User: The target is a bacterial FHA domain-containing protein.

Target sequence: MSELCTSCGKPLTPGARFCAECGAVVQRPPASPDVTGTIHSLGTTTDSGPLPPVDSPESADLEPGSHVLLIVRGPASGSRIELVGDEMTAGRSPETAIFLDDITVSRQHATFKRVGGGWQLVDLGSLNGTYVNRDRVDTVDLNKGDEIQIGKYRFHYLVGPGGGDE

Starting minibinder sequence: SFFMLDAFQQWVGVTVDDIERMTSDEVLELMRKSKGFQNFIRLQNGRNISEERLGRLLEDAAELFPYMAREMNQ

The two are predicted to dock like this:
């Protein structure tokens, strides 16, 4: 007997875990945390310990009015990337302004756009998502001290004294 | 929870061992031949994503999958 997809009503392939027509889960998928765990464990909620609060003294060392991504986890932790110009794309492609050497990062992952006195972060349709304060985002205006995660990289968005009062 | 690698194995009929031995270009060709897998990706990323965006998602996944397969077999 043919089973029907509960989402779209079309016949299911026998034994399928996903509907051929709509991609909906046929039943409870087999728990295979290894596949999900591989992608998500590379820099999501499984990292130990919360990051420090946004008001770290590190902001005080910045040039007045500067906007900076401080890498706090991942390759090159401790490094700073200054946000300049009107737009800086982040990704695994070496052609991006913010090069993130991590296979879990999409080639064109997200972009930082200058908006008013601050910066907006826009996910460019990334495979694994862009996260701000542990929430997946499509577009968000950044606030001083926000935590950003892209792949294995985790950043704090810092603003120098007197800059970017949003 | 769905995983893209598991969906790819189901739609294309390949195993983790097969994928580990493939180049990203070989994986990508299999993805491009599978309408089922492409539809799965669309549902995970929005039903009306452009063909250009679908292409970028497939290319990124095709580079990632052999790495994931290798990690699963370690």
């Amino acid at each position: 007997m043919s089973e029907l997809c509960t989402s779209c009503g079309k016949p299911l392939t026998p034994g399928a875990r996903f509907c051929a027509e709509c991609g909906a889960v046929v039943q409870r998928p087999p728990a295979s945390p290894d596949v999900t765990g591989t992608i998500h464990s590379l820099g999501t909620t499984t990292d130990s310990g919360p990051l420090p609060p946004v008001d770290s003294p590190e902001s005080a060392d910045l040039e007045p009015g500067s906007h900076v991504l401080l890498i706090v986890r991942g390759p090159a932790s401790g490094s700073r990337i200054e946000l300049v110009g009107d737009e800086m794309t982040a990704g695994r492609s070496p052609e991006t302004a913010i090069f993130l050497d991590d296979i879990t990062v999409s080639r064109q992952h997200a972009t930082f756009k200058r908006v008013g006195g601050g910066w907006q972060l826009v996910d460019l349709g990334s495979l694994n998502g862009t996260y701000v304060n542990r929430d997946r985002v499509d577009t968000v205006d950044l606030n001083k001290g926000d935590e950003i995660q892209i792949g294995k990289y985790r950043f704090h968005y810092l603003v120098g004294p007197g800059g970017g009062d949003e | 929870s769905f995983f893209m690698l598991d969906a790819f194995q189901q739609w294309v009929g390949v195993t983790v061992d097969d994928i580990e031995r493939m180049t990203s270009d070989e994986v990508l060709e299999l993805m491009r031949k599978s309408k089922g897998f492409q539809n799965f990706i669309r549902l995970q990323n929005g039903r009306n994503i452009s063909e250009e965006r679908l292409g970028r998602l497939l290319e990124d996944a095709a580079e990632l999958f052999p790495y994931m397969a290798r990690e699963m077999n370690q």

Advisor: Every structure and every effect on binding described here is computed rather than measured.

User: The first step is R53Y, in helix 5 of the binder. How does it fare?

Advisor: It is predicted to be harmful. R53 only grazes the target's G125, and the tyrosine variant cannot be placed on the target with confidence. The replacement trades a flexible, charged side chain for a rigid ring, but so light a contact does little to explain the loss. The starting design remains the template, the best design so far on which each step builds.

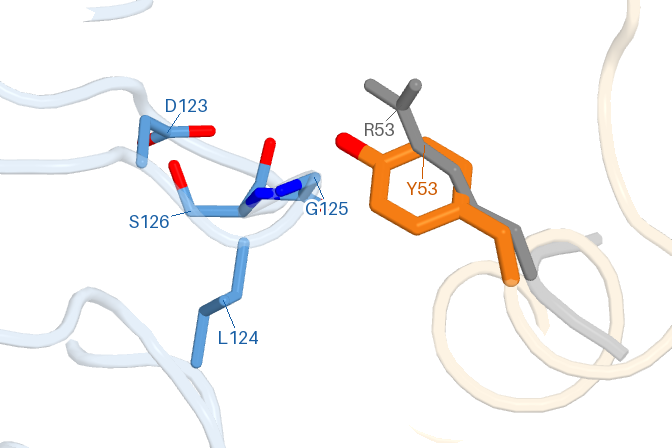
R53Y laid onto the template's pose near target residues D123 to S126, with the old side chain gray, the new one orange and the target's residues blue. The close-ups each come from a single predicted structure, whose polar contacts are dashed; the discussion ignores those that don't recur across predictions.

User: What about M4W+L64W, in helices 1 and 5?

Advisor: This pair is predicted to be harmful, so the template stands. M4 rests against the target's L127, and L64 against its I103 and T104. With both tryptophans present, no reliable binding arrangement emerges. Their large rings may crowd surfaces that suit slimmer hydrophobic side chains, though neither replacement can be blamed individually.

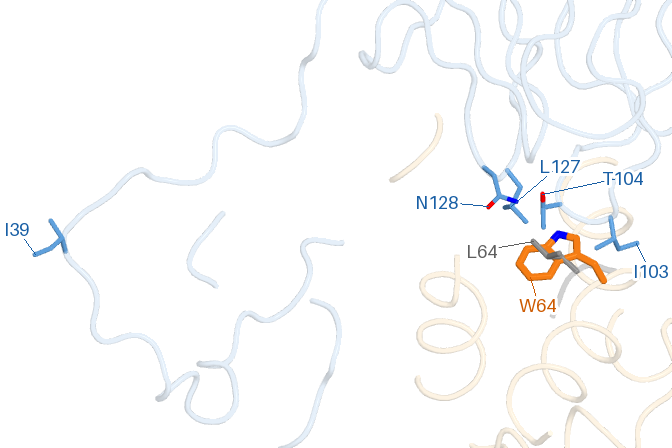
L64W with the target's I39, I103, T104, L127 and N128.

User: What does N45F do in helix 4?

Advisor: N45F is predicted to be helpful and enters the template. The asparagine only brushes the target's S126, whereas the phenylalanine lies against the neighboring L127. The binder's M4, L57 and A61 already gather around that leucine in the starting design, so the ring probably extends a hydrophobic patch. The gain comes even though the binder's E63 loses its salt bridge to the target's R107.

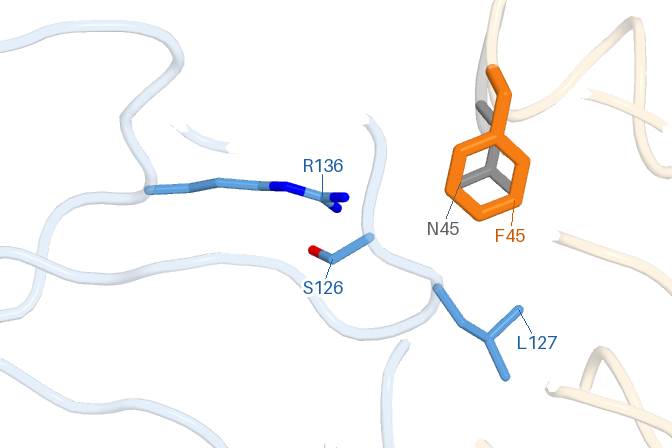
N45F beside the target's S126, L127 and R136.

User: And S1Q, at the binder's N-terminus?

Advisor: It is predicted to be very harmful and is dropped. S1 sits in a loop and makes only glancing contact with the target's N128. The glutamine variant has no dependable modelled position on the target, and the contacts do not explain so large an effect.

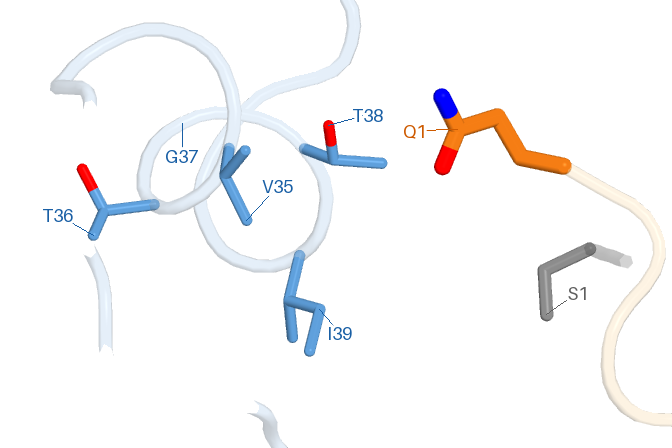
S1Q with target residues V35 to I39.

User: How does D6E, in helix 1, compare with the template?

Advisor: The replacement is predicted to be harmless, with no real gain. Either acid forms a salt bridge with the target's R17 and touches its F18. Glutamate also leans against R17, and the bridge from the binder's E63 to the target's R107 returns. This site seems to accept a negative charge at either side-chain length. The template keeps D6.

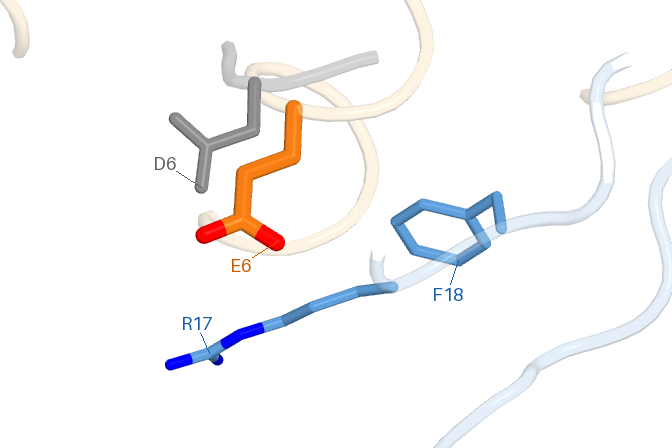
D6E next to the target's R17 and F18.

User: Back at the N-terminus, what happens with S1N?

Advisor: This one is predicted to be harmless, about level with the template. Asparagine gives up the serine's faint touch on the target's N128 and finds no lasting partner, while the binder's E63 again pairs with the target's R107. Serine is therefore not essential, although why asparagine is tolerated and the similar glutamine is not remains unclear. S1 stays.

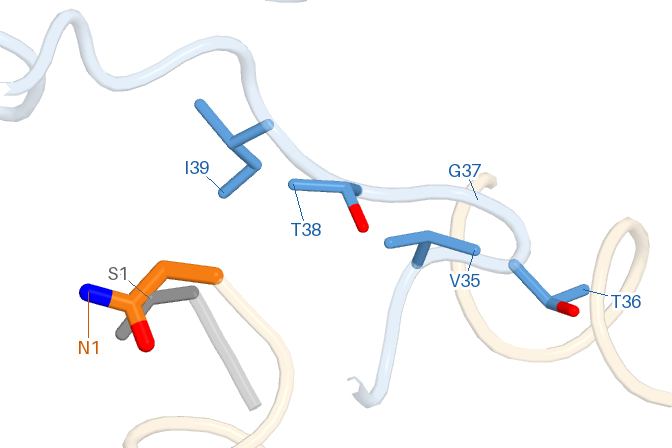
S1N with target residues V35 to I39.

User: The next step is F45P+Y67R, in helices 4 and 5. What is the result?

Advisor: Together they are predicted to be very harmful, and neither is kept. In the template, F45 covers the target's L127 and Y67 meets its I103, but how the variant would sit is uncertain. Proline can disrupt a helix, and arginine brings charge to a hydrophobic contact. Either could account for the loss.

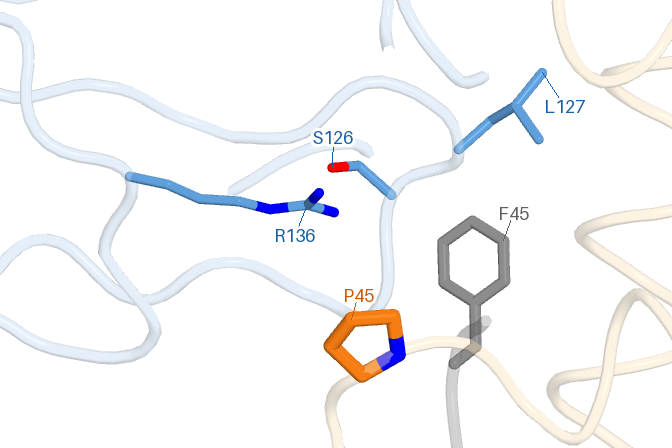
F45P overlaid on the template's pose, near the target's S126, L127 and R136.

User: What about E63D, in helix 5?

Advisor: E63D is predicted to be very helpful. In the template, E63 forms a salt bridge with the target's R92 alone. Aspartate keeps that bridge, nestles against R92 and also pairs with the target's R107. The charge is unchanged, so the likely advantage is geometry: a side chain shorter by one methylene may hold its carboxylate better between the arginines. The binder's F3 loses contact with the target's F18, but the template now carries N45F+E63D.

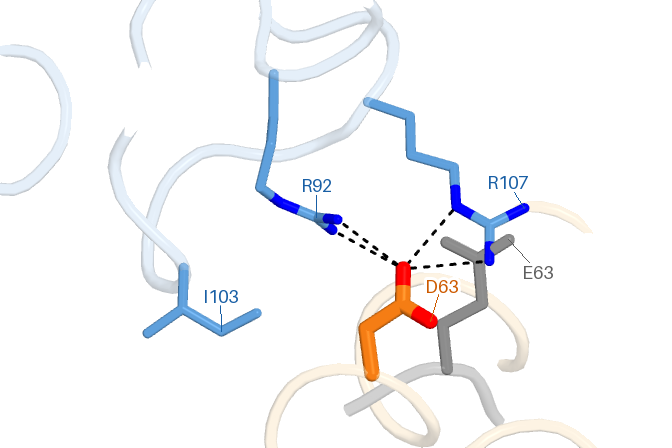
E63D among the target's R92, I103 and R107.

User: How does F2M, in helix 1, turn out?

Advisor: It is predicted to be harmless, leaving binding about the same. Neither side chain holds a consistent contact with the target, which fits the lack of effect. The binder's neighboring F3 regains its contact with the target's F18 without an evident benefit, and F2 is retained.

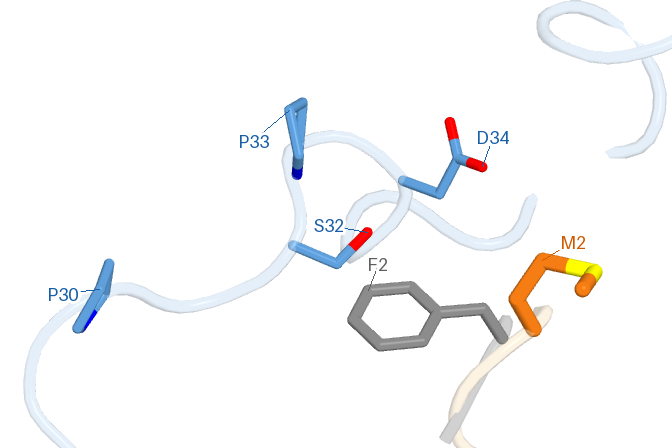
F2M with the target's P30, S32, P33 and D34.

User: And Q10Y+D60Q, in helices 1 and 5?

Advisor: The combination is predicted to be very harmful. Q10 lies against the target's F18. D60 is much more involved: it forms a salt bridge with the target's R92, hydrogen-bonds to S106 and the backbone of R107, and fits against S106 and L127. The variant yields no trustworthy complex. Removing the charge from that network is a plausible cause, but this step cannot separate it from the tyrosine's effect. The template is unchanged.

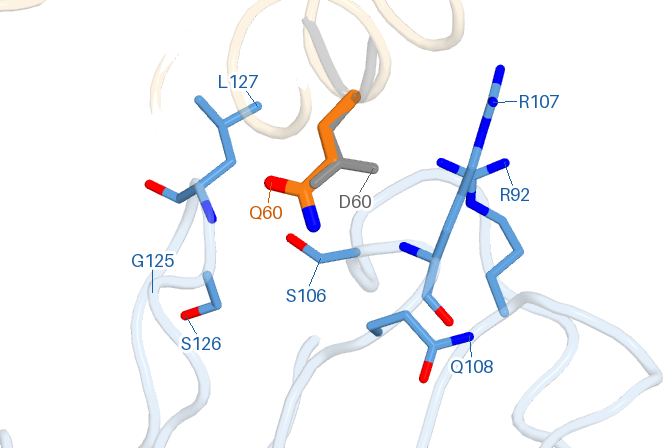
D60Q laid onto the template's pose, with target residues including R92, S106, R107 and L127.

User: What does F45M do?

Advisor: It is predicted to be harmful, so F45 stays. Methionine still reaches the target's L127 from helix 4, and the binder's F3 again meets the target's F18. Merely touching L127 seems insufficient; the broad, rigid phenylalanine ring probably covers it better than a flexible chain does.

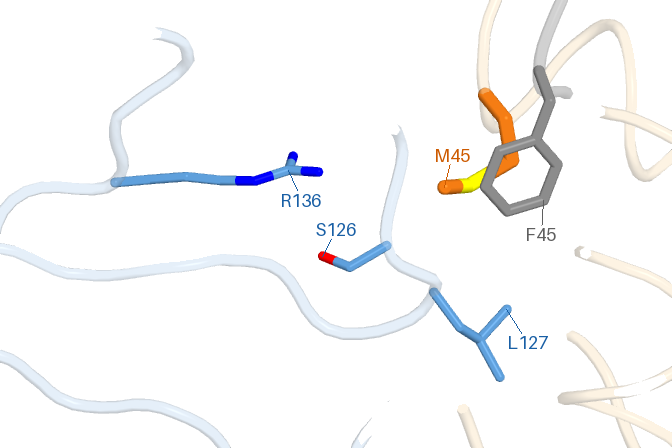
F45M beside the target's S126, L127 and R136.

User: How about D60N on its own?

Advisor: D60N is predicted to be very harmful and is set aside. Asparagine is nearly the shape of aspartate, yet the variant's placement becomes uncertain. The amide has no charge to offer the target's R92, and it swaps an accepting oxygen for a hydrogen-bond donor near S106 and the R107 backbone. This suggests that the site needs the carboxylate itself.

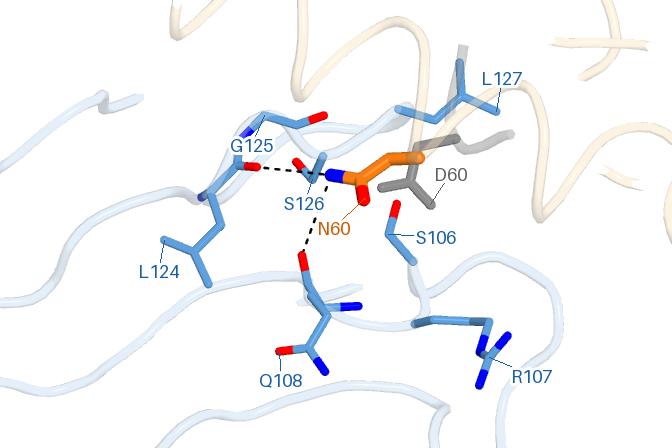
D60N with target residues S106 to Q108 and L124 to L127.

User: What happens next door with E59Y?

Advisor: That replacement is also predicted to be very harmful. E59 forms a salt bridge from helix 5 to the target's R107, and with tyrosine there is no clear binding arrangement. A neutral, bulky ring presumably cannot stand in for the acid beside that arginine. The template keeps E59.

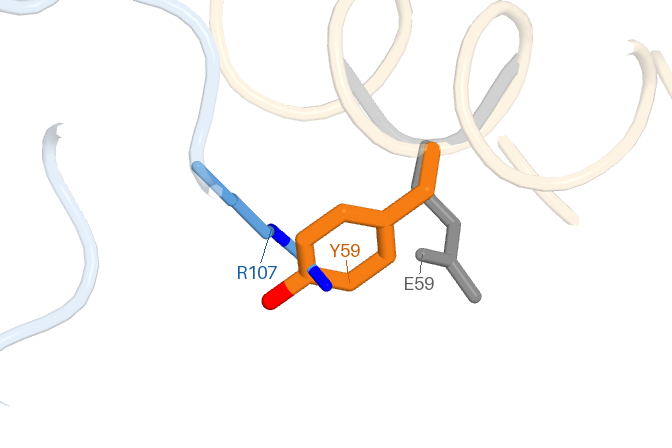
E59Y superimposed on the template's pose beside the target's R107.

User: And D60I+E71F, both in helix 5?

Advisor: This step is predicted to be very harmful, and both replacements are discarded. E71 has no persistent partner on the target, whereas D60 engages its R92, S106 and R107 through polar bonds that an isoleucine side chain cannot make. The variant cannot be positioned reliably. Given D60N, losing the aspartate is the likelier cause, though E71F may contribute.

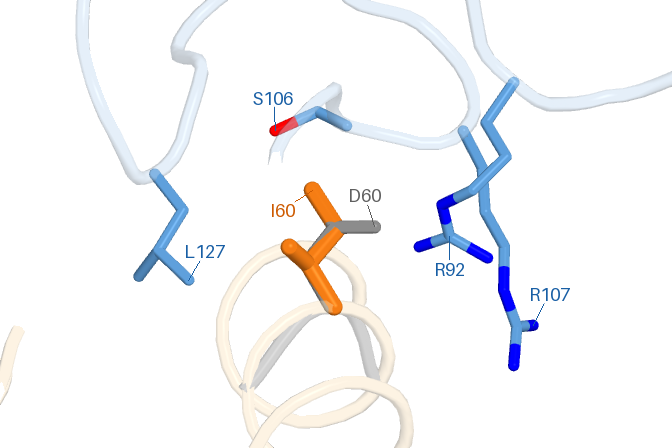
D60I laid onto the template's pose among the target's R92, S106, R107 and L127.

User: What comes of E59D+L64F, in the same helix?

Advisor: The pair is predicted to be harmful and is not carried forward. D59 preserves the salt bridge with the target's R107. F64 keeps the leucine's contacts with the target's I103 and T104 and adds L127, while the binder's F3 returns to the target's F18. These contacts do not explain the decline. The shorter acid or the larger ring may fit less comfortably, but their effects are not separated.

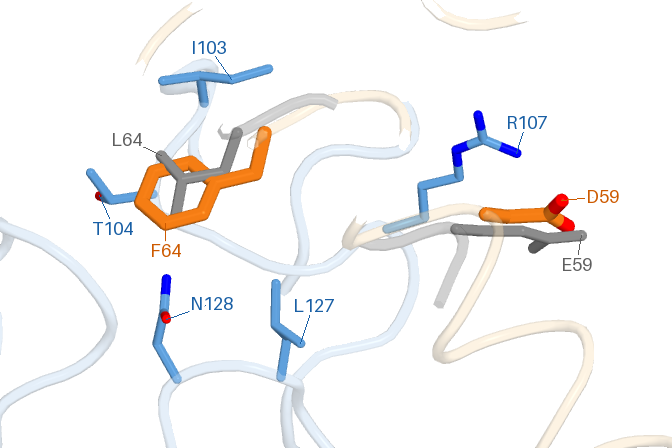
E59D+L64F with the target's I103, T104, R107, L127 and N128.

User: How does Q10E+W11I, in helix 1, fare?

Advisor: It is predicted to be helpful, and both replacements join the template. Where Q10 touches just the target's F18, E10 lies along A16, R17 and F18, forming a salt bridge with R17 and a hydrogen bond to its backbone. I11 keeps the tryptophan's contact with the target's A20 and adds F18.

Nearby, the binder's F3 regains the target's F18 and the binder's F40 picks up G23, while its L43 leaves the target's C22 and G23. An acid facing the arginine and a smaller hydrophobic neighbor may seat helix 1 better on this loop, but the credit belongs to the pair.

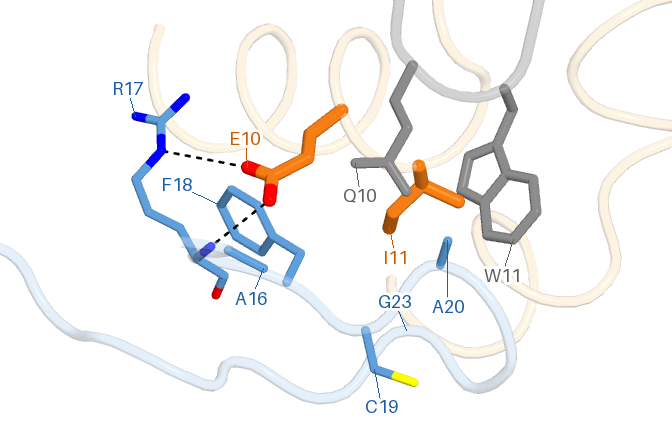
Q10E+W11I against target residues A16 to A20 and G23.

User: What about F40W+D63R, in helices 4 and 5?

Advisor: These are predicted to be very harmful together, leaving the template as it is. F40 sits against the target's F18 and G23, and D63 bridges its R92 and R107. No convincing complex is modelled for the variant. An arginine at binder position 63 would probably repel those target arginines, and tryptophan might also be too large for its site.

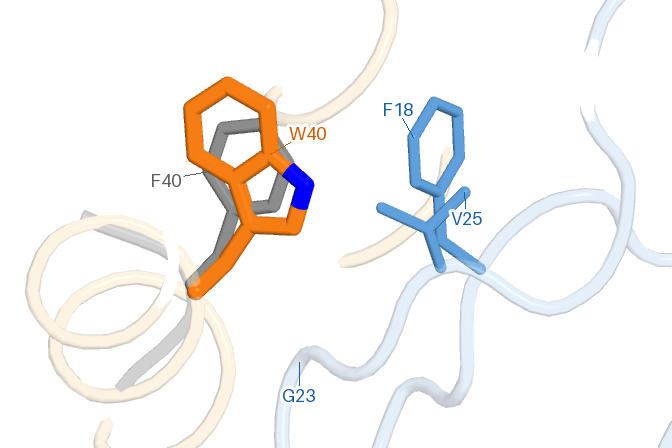
F40W overlaid on the template's pose near the target's F18, G23 and V25.

User: And D63Y alone?

Advisor: D63Y is predicted to be very harmful, so D63 stays. Tyrosine cannot reproduce the aspartate's salt bridges with the target's R92 and R107, and the variant's position is unresolved. Since glutamate also does much less well than aspartate here, both negative charge and short reach appear to matter.

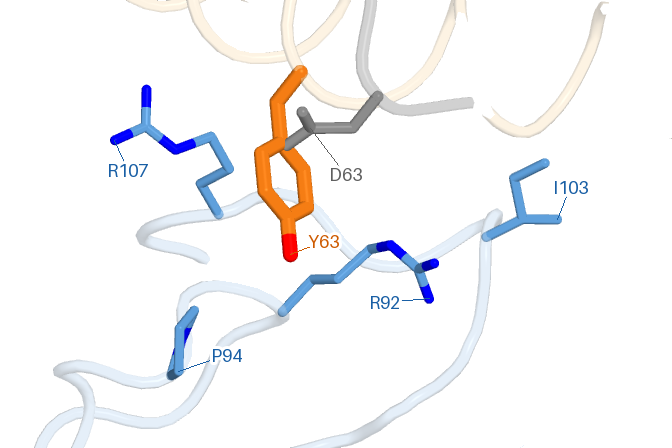
D63Y with the target's R92, P94, I103 and R107.

User: Which design comes out best overall?

Advisor: The one carrying Q10E+W11I+N45F+E63D. It is predicted to bind far better than the starting design, and its interface is modelled with confidence.

Final sequence: SFFMLDAFQEIVGVTVDDIERMTSDEVLELMRKSKGFQNFIRLQFGRNISEERLGRLLEDAADLFPYMAREMNQ

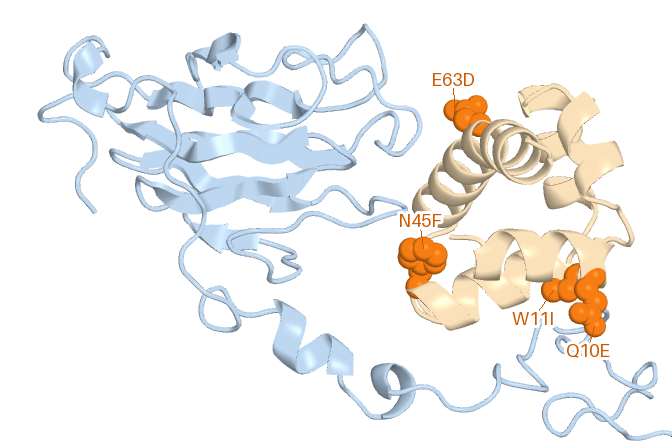
The whole final complex, with the target pale blue, the binder pale orange and the side chains that differ from the start as orange spheres.

User: What does this target want from a binder?

Advisor: The predictions favor acids on binder helix 5 facing the target's loop arginines, R92 and R107: glutamate at 59 and aspartate at 60 and 63. D60 also hydrogen-bonds to the target's S106 and R107 backbone, and even asparagine is a poor substitute.

Beside these acids, they favor hydrophobic cover for the target's L127 from the binder's M4, L57 and F45, with phenylalanine preferred to methionine or asparagine at 45. The binder's L64 and Y67 cover the target's I103. At the target's loop around R17 and F18, the favored binder offers either acid at 6, E10 together with I11, and nonpolar contacts from F3, A7 and F40.

The predictions argue against removing the negative charge at binder position 59, 60 or 63, and against R53Y and S1Q, which the contacts leave unexplained. Larger rings at 4, 40 and 64, proline at 45 and arginine at 67 also look unfavorable, though that evidence comes only from paired replacements.